A nanobody at the surface of a BolA-like protein

The starting design is a 116-residue nanobody modelled against a BolA-like protein from Betaproteobacteria. Every structure and effect described here is a computed prediction, not a measurement.

Target sequence: MKPTPEALLQRLKQHFPDAHITVQDDSHHHRGHAGAAGGAGHFAVTLVSPVFAGLPTVRRHRLVYDAVADWMPHRIHALSIRAEVPGN

Starting nanobody: EVKLVESGGGLVQPGGSLRLSCAASGSGFIILAMGWYRQTPGKQRDLVADITSGGSTDYGDSVKGRFTISRDNTKNTVYLQMNSLKPEDTAVYYCYGLILESTVYWGQGTQVTVSS

Co-folded model of the target and the binder:
């Protein structure tokens, strides 16, 4: 069963309390794959936090998905991540 | 859609070796990085190793010097050579892949058990 967008938001806030976070459930664009097969979701998340300063993209994405790794692959099938630094 | 398939797990004695493989398949994707995490019961998932499309590698502290990650760019496949295995390496090993549109995909996991 995929998490709700609200549950994902709260999990991310626990790990990134100083971040501005948005969560979007993209599973409806993938209904034939995620929704039919097992209920796992595809989410898009944006996090804006100074924690990402000086990190290349792969390291930023690792920080984010470490926070939700226990939900993969059974609850979250794919995660699209935008990880940005404040001040832009 | 990208699909990741792990193979090579199993039971091995302490001091032994295993080689894990993870193949990425699908169409219309470019892989920026691939790697491995492991899950021990009751613990958080830990980075084991990853490798970027440019060949840069990163290793978890507990596996440095014992594990080697490598990549076959022509097959979208990564390999994890695991030497000098210890009981604490027992875990489910998950492959992951980061693709060009900033999406992370995960495999189903393969069990590695290191036991006397």
């Amino acid at each position: 069963m995929k998490p709700t967008p609200e549950a994902l938001l709260q999990r991310l806030k626990q790990h990134f309390p100083d971040a501005h976070i948005t969560v979007q459930d993209d599973s409806h664009h993938h209904r034939g794959h995620a929704g039919a097969a097992g209920g796992a979701g595809h989410f898009a998340v944006t996090l804006v936090s100074p924690v990402f300063a000086g990190l290349p993209t792969v390291r930023r994405h690792r920080l984010v998905y470490d926070a939700v790794a226990d939900w993969m692959p059974h609850r979250i099938h794919a995660l699209s991540i935008r990880a940005e630094v404040p001040g832009n | 859609e990208v699909k990741l398939v792990e193979s090579g797990g199993g039971l091995v004695q302490p001091g032994g070796s295993l080689r894990l493989s993870c193949a990425a398949s699908g169409s219309g994707f470019i892989i920026l990085a691939m790697g491995w995490y492991r899950q021990t019961p009751g613990k958080q998932r830990d980075l084991v190793a990853d490798i970027t499309s440019g060949g840069s590698t990163d290793y978890g502290d507990s596996v440095k010097g014992r594990f080697t990650i490598s990549r076959d760019n022509t097959k979208n496949t990564v390999y994890l050579q695991m030497n000098s295995l210890k009981p604490e390496d027992t875990a489910v090993y998950y492959c992951y892949g980061l693709i060009l549109e900033s999406t992370v995909y995960w495999g189903q996991g393969t069990q590695v058990t290191v036991s006397s």

Numbering runs sequentially along each chain, not by an antibody scheme, and residues belong to the nanobody unless marked as the target's.

CDR3 lies along a target strand, with the backbones of S102 and V104 hydrogen-bonded to those of target I81 and L79. Y37, Y96, V104 and W106 gather around target Y65 on a helix, while L98 rests against target V58 and H61. From CDR2, D58 forms a salt bridge with target R62.

The first variant changes Y to F at position 96, in CDR3, and ranks about level, so the start remains the running best. Phenylalanine lacks the hydroxyl that hydrogen-bonds to target Y65, suggesting that this bond adds little, although the new pose is uncertain.

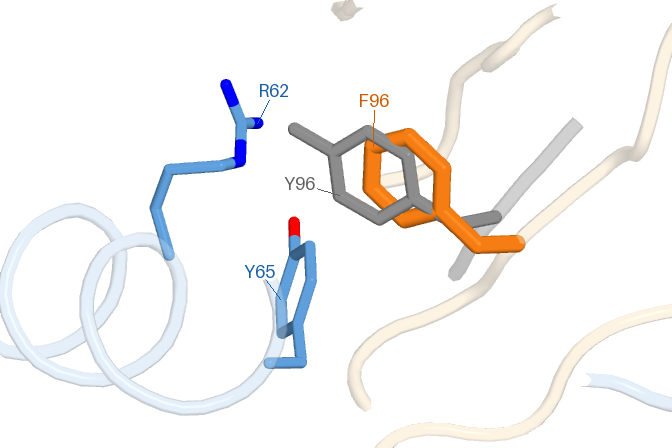
Y to F at position 96 with target R62 and Y65, showing the old side chain in gray, the new in orange and target residues in blue. The close-ups each come from a single predicted structure, whose polar contacts are dashed; the text goes by what most predictions agree on, which may be fewer bonds.

Changing Y to I at position 96 ranks better and is kept. Isoleucine gives up the hydrogen bond but still packs against target Y65, so a compact aliphatic group may fit here more comfortably than a ring. Elsewhere, E1 gains a hydrogen bond to target H30, T103 settles against target S80, and L47 leaves target R62.

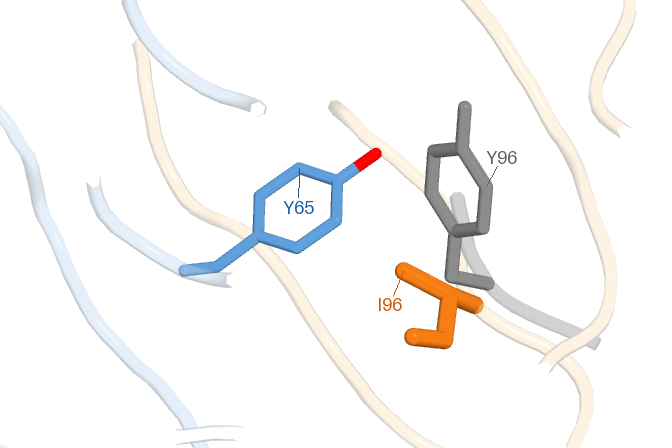
Y to I at position 96, with target Y65.

With L to Y at position 32 and Y to R at position 105, the design comes out behind. L32, in CDR1, only grazes target V58, whereas Y105 lies against target A78. Losing that ring's packing could be the cost, but the changes come together and yield no reliable pose.

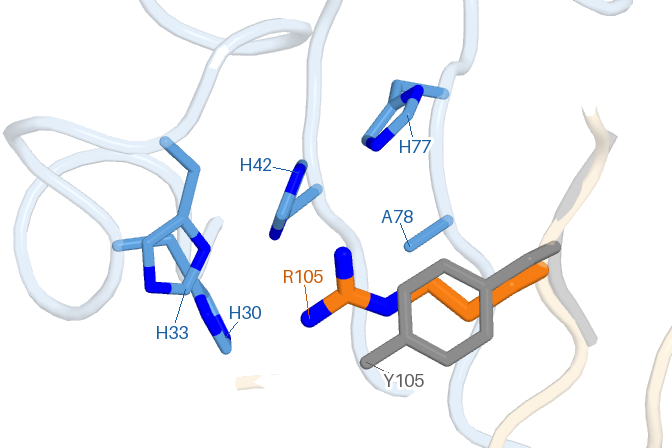
Y to R at position 105, with target H30, H33, H42, H77 and A78.

Pairing L to V at position 32 with D to L at position 50 ranks far worse. In the running best, D50 of CDR2 makes a salt bridge to target R62, which leucine cannot do. The lost charge is the likelier culprit, though the variant cannot be placed with confidence.

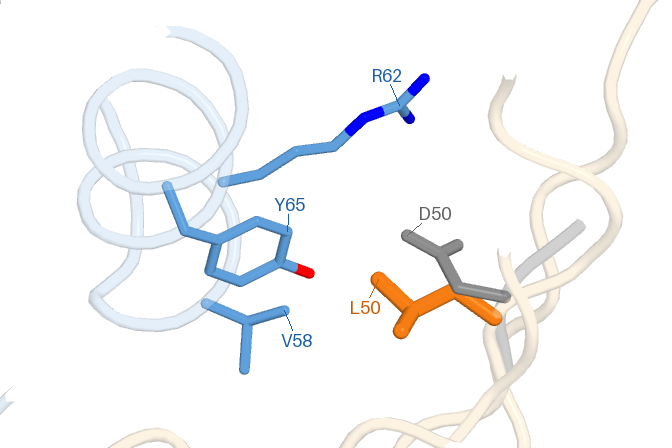
D to L at position 50, with target V58, R62 and Y65.

L to V at position 32, now with S to L at position 102, makes little difference and is not kept. Valine still skims target V58, and its tolerance here strengthens the case for needing D50. L102 retains the backbone bond to target I81 and adds packing against target H61, and L47 returns to target R62, without evident benefit.

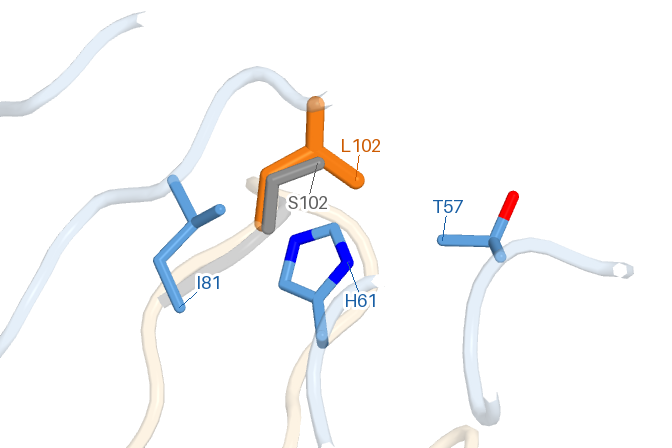
S to L at position 102, with target T57, H61 and I81.

Next, L to D at position 98 comes out ahead and joins I96 in the running best. Leucine packs against target V58 and H61. Aspartate stays against the histidine and hydrogen-bonds to it, while L32 closes on target V58. A carboxylate is a natural acceptor for an imidazole NH, which plausibly explains the gain.

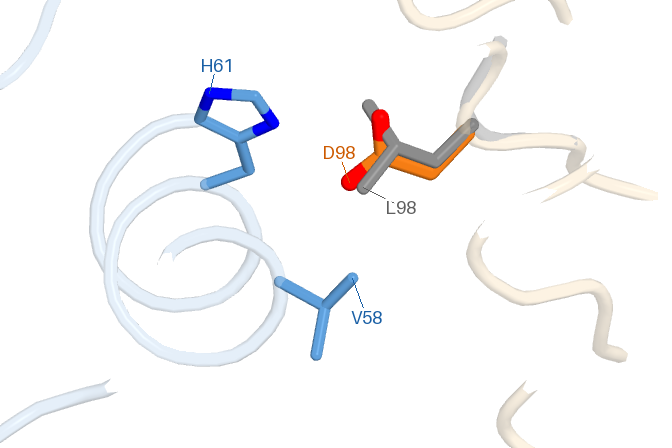
L to D at position 98, with target V58 and H61.

A variant combining I to Y at position 96, D to Y at position 98 and T to V at position 103 falls far behind. It undoes both accepted changes and removes the threonine hydroxyl, where T103 has been hydrogen-bonding to target S80. No dependable pose emerges, and the blame cannot be divided.

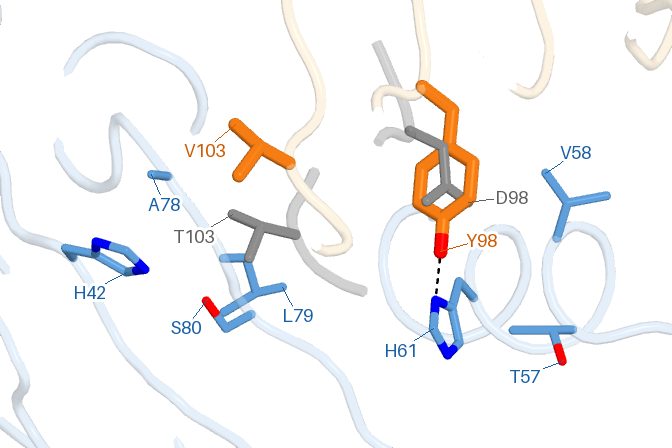
D to Y at position 98 and T to V at position 103, with target residues including V58, H61 and S80.

I to Y at position 96, D to L at position 98 and L to D at position 100 together rank far worse. Y96 and L98 resume their original contacts, and both the hydrogen bond to target H61 and the packing of L32 against target V58 disappear. Neither residue at 100 holds a lasting contact. The reversions probably matter, though the new charge may also contribute.

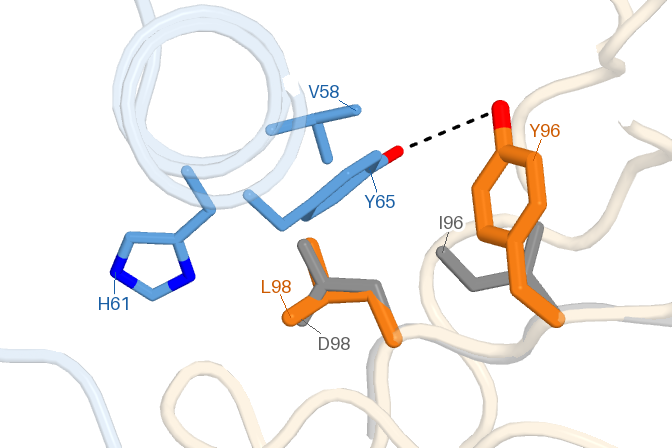
D to L at position 98 and I to Y at position 96, with target V58, H61 and Y65.

Changing S to G at position 102, T to V at position 103 and V to I at position 104 leaves the ranking much the same, and the running best stands. The backbone bonds survive, and I104 reaches beyond target Y65 to target L79 and I81. However, V103 cannot hydrogen-bond its side chain to target S80, and A33 loosens from target V58, so gains and losses may cancel.

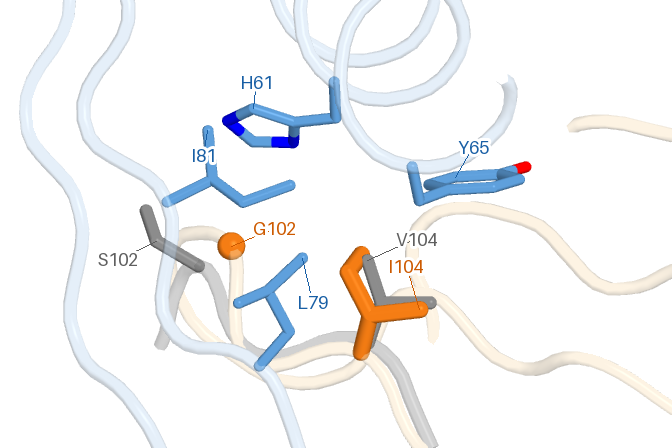
V to I at position 104 and S to G at position 102, with target H61, Y65, L79 and I81.

S to Q at position 56 with V to I at position 104 ranks worse. Position 56, in CDR2, has no stable contact either way, while isoleucine keeps valine's interactions and adds packing against target H61 and I81. The contacts do not explain the decline.

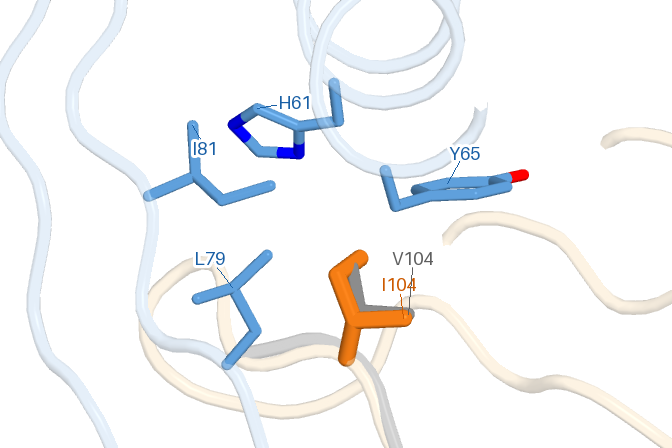
V to I at position 104, with target H61, Y65, L79 and I81.

The combination of L to K at position 32, S to G at position 102 and V to I at position 104 comes out ahead, and all three are carried forward. K32 only brushes target V58, where leucine packs. G102 keeps its backbone bond, and I104 spans target Y65 and I81. Y37 also gains packing against target D66, and W106 against target L79. The earlier variant with G102 and I104 had L32 and V103, so the advantage could come from lysine, from retaining T103, or from both.

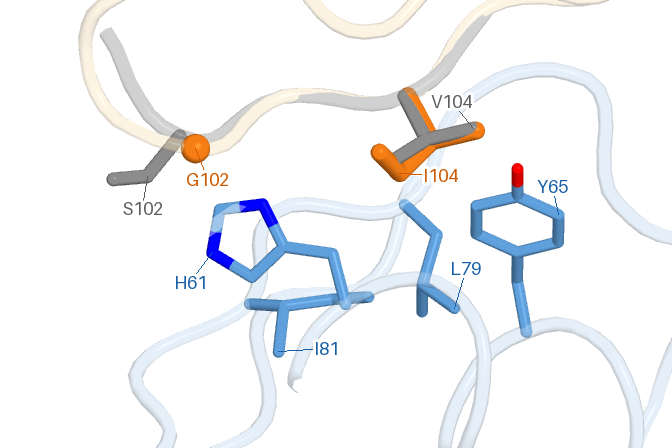
V to I at position 104 and S to G at position 102, with target H61, Y65, L79 and I81.

On this background, S to Q at position 56 with L to N at position 100 ranks better and becomes the running best. Neither position engages the target steadily, before or after, and W106 slips off target L79. Polar groups may suit these sites, but the contacts offer no explanation.

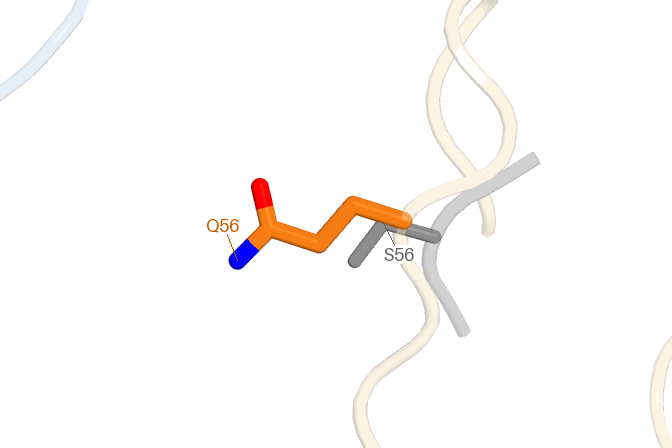
S to Q at position 56, with no target residue near enough to draw.

D to V at position 50, D to E at position 58 and I to V at position 104 put the design behind. D50 by now pairs with both target R59 and R62, and valine abandons them, although the longer E58 reaches both. V104 also loses the packing against target I81. Either loss could account for the result.

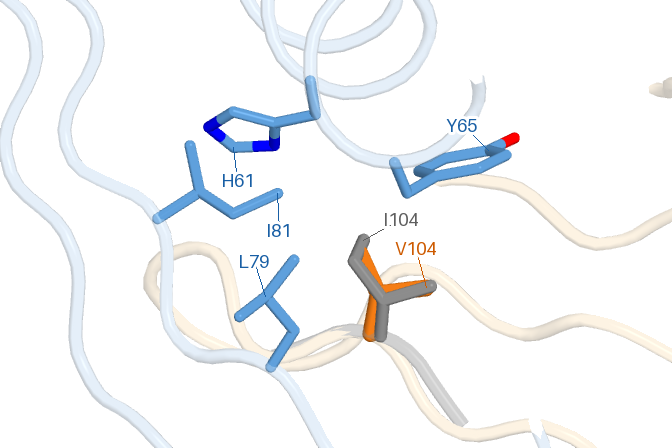
I to V at position 104, with target H61, Y65, L79 and I81.

A variant with G to S at position 102, T to I at position 103 and I to V at position 104 ranks worse. I103 trades the hydrogen bond to target S80 for packing against target H42 and S80, and V104 again falls short of target I81. New contacts from E1, Y37 and E101 to target H33, A69 and T57, respectively, apparently do not compensate.

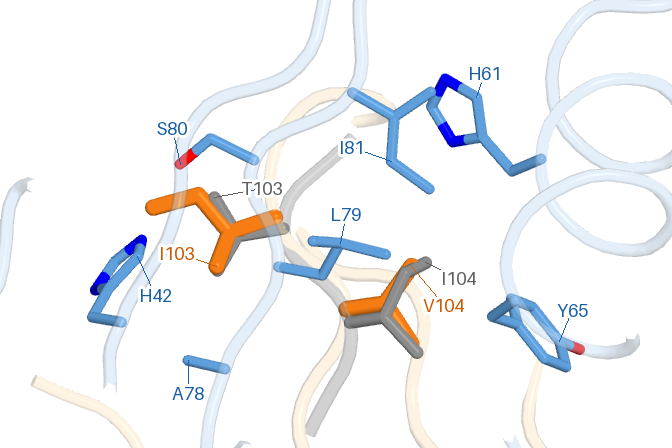
I to V at position 104 and T to I at position 103, with target residues including H42, Y65, S80 and I81.

A to R at position 33, in CDR1, comes out far behind. Alanine scarcely meets target V58, whereas arginine packs against it and hydrogen-bonds to target Y65. D58, T103 and W106 gain contacts too, but D50 loses its salt bridge to target R59 and D98 its packing against target H61. A long cation near the target's arginines may disturb the acidic residues on either side.

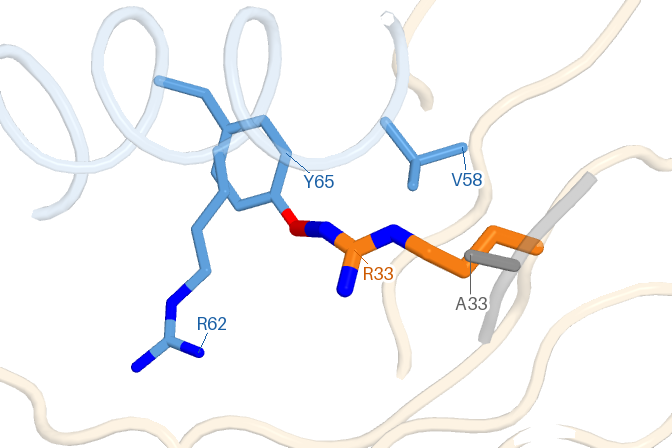
A to R at position 33, with target V58, R62 and Y65.

Changing I to L at position 96 ranks about the same, so isoleucine stays. Both pack against target Y65, suggesting that aliphatic character matters more here than where the side chain branches.

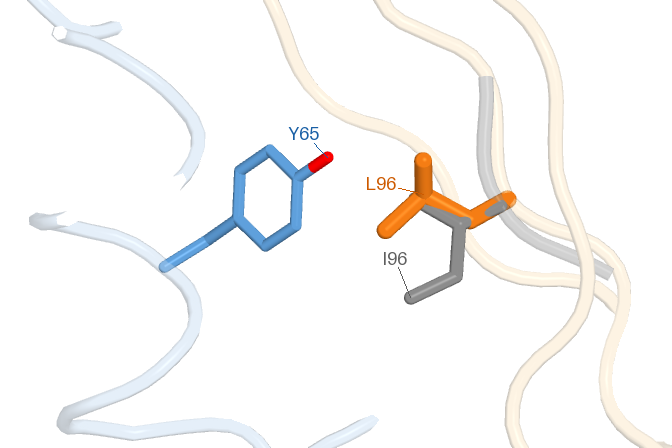
I to L at position 96, with target Y65.

The best design overall carries K32, Q56, I96, D98, N100, G102 and I104. It ranks far better than the start, and its interface is predicted with confidence.

Final nanobody: EVKLVESGGGLVQPGGSLRLSCAASGSGFIIKAMGWYRQTPGKQRDLVADITSGGQTDYGDSVKGRFTISRDNTKNTVYLQMNSLKPEDTAVYYCIGDINEGTIYWGQGTQVTVSS

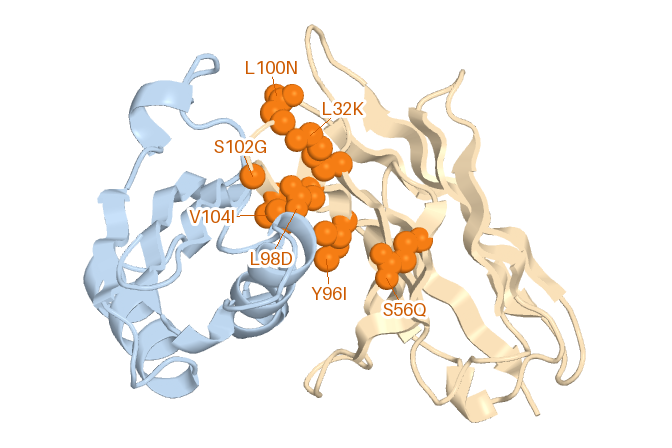
The final complex, with the target in pale blue, the nanobody in pale orange and side chains that differ from the start as orange spheres.

Against this target, the predictions favor a hydrophobic cluster with well-matched polar partners around it. Target Y65 is best served by isoleucine or leucine at 96, alongside Y37 and I104, although I104 comes out ahead only in combination. Aspartate at 98 suits target H61, and acids at 50 and 58 meet the charge of target R59 and R62. Positions 102 and 104 hold the target strand through their backbones, with 102 tolerating varied side chains, while threonine at 103 appears to suit target S80. Framework residues R45, Y94 and W106 cover target A69, M72 and P73, but remain untested.

The predictions disfavor arginine at 33 and rank aromatic rings at 96 below isoleucine. Less certainly, because the evidence comes from combined changes, they argue against removing the charge at 50, the hydroxyl at 103 or the ring at 105. Extra contacts alone are a poor guide to predicted binding here, especially when they displace an existing polar partnership.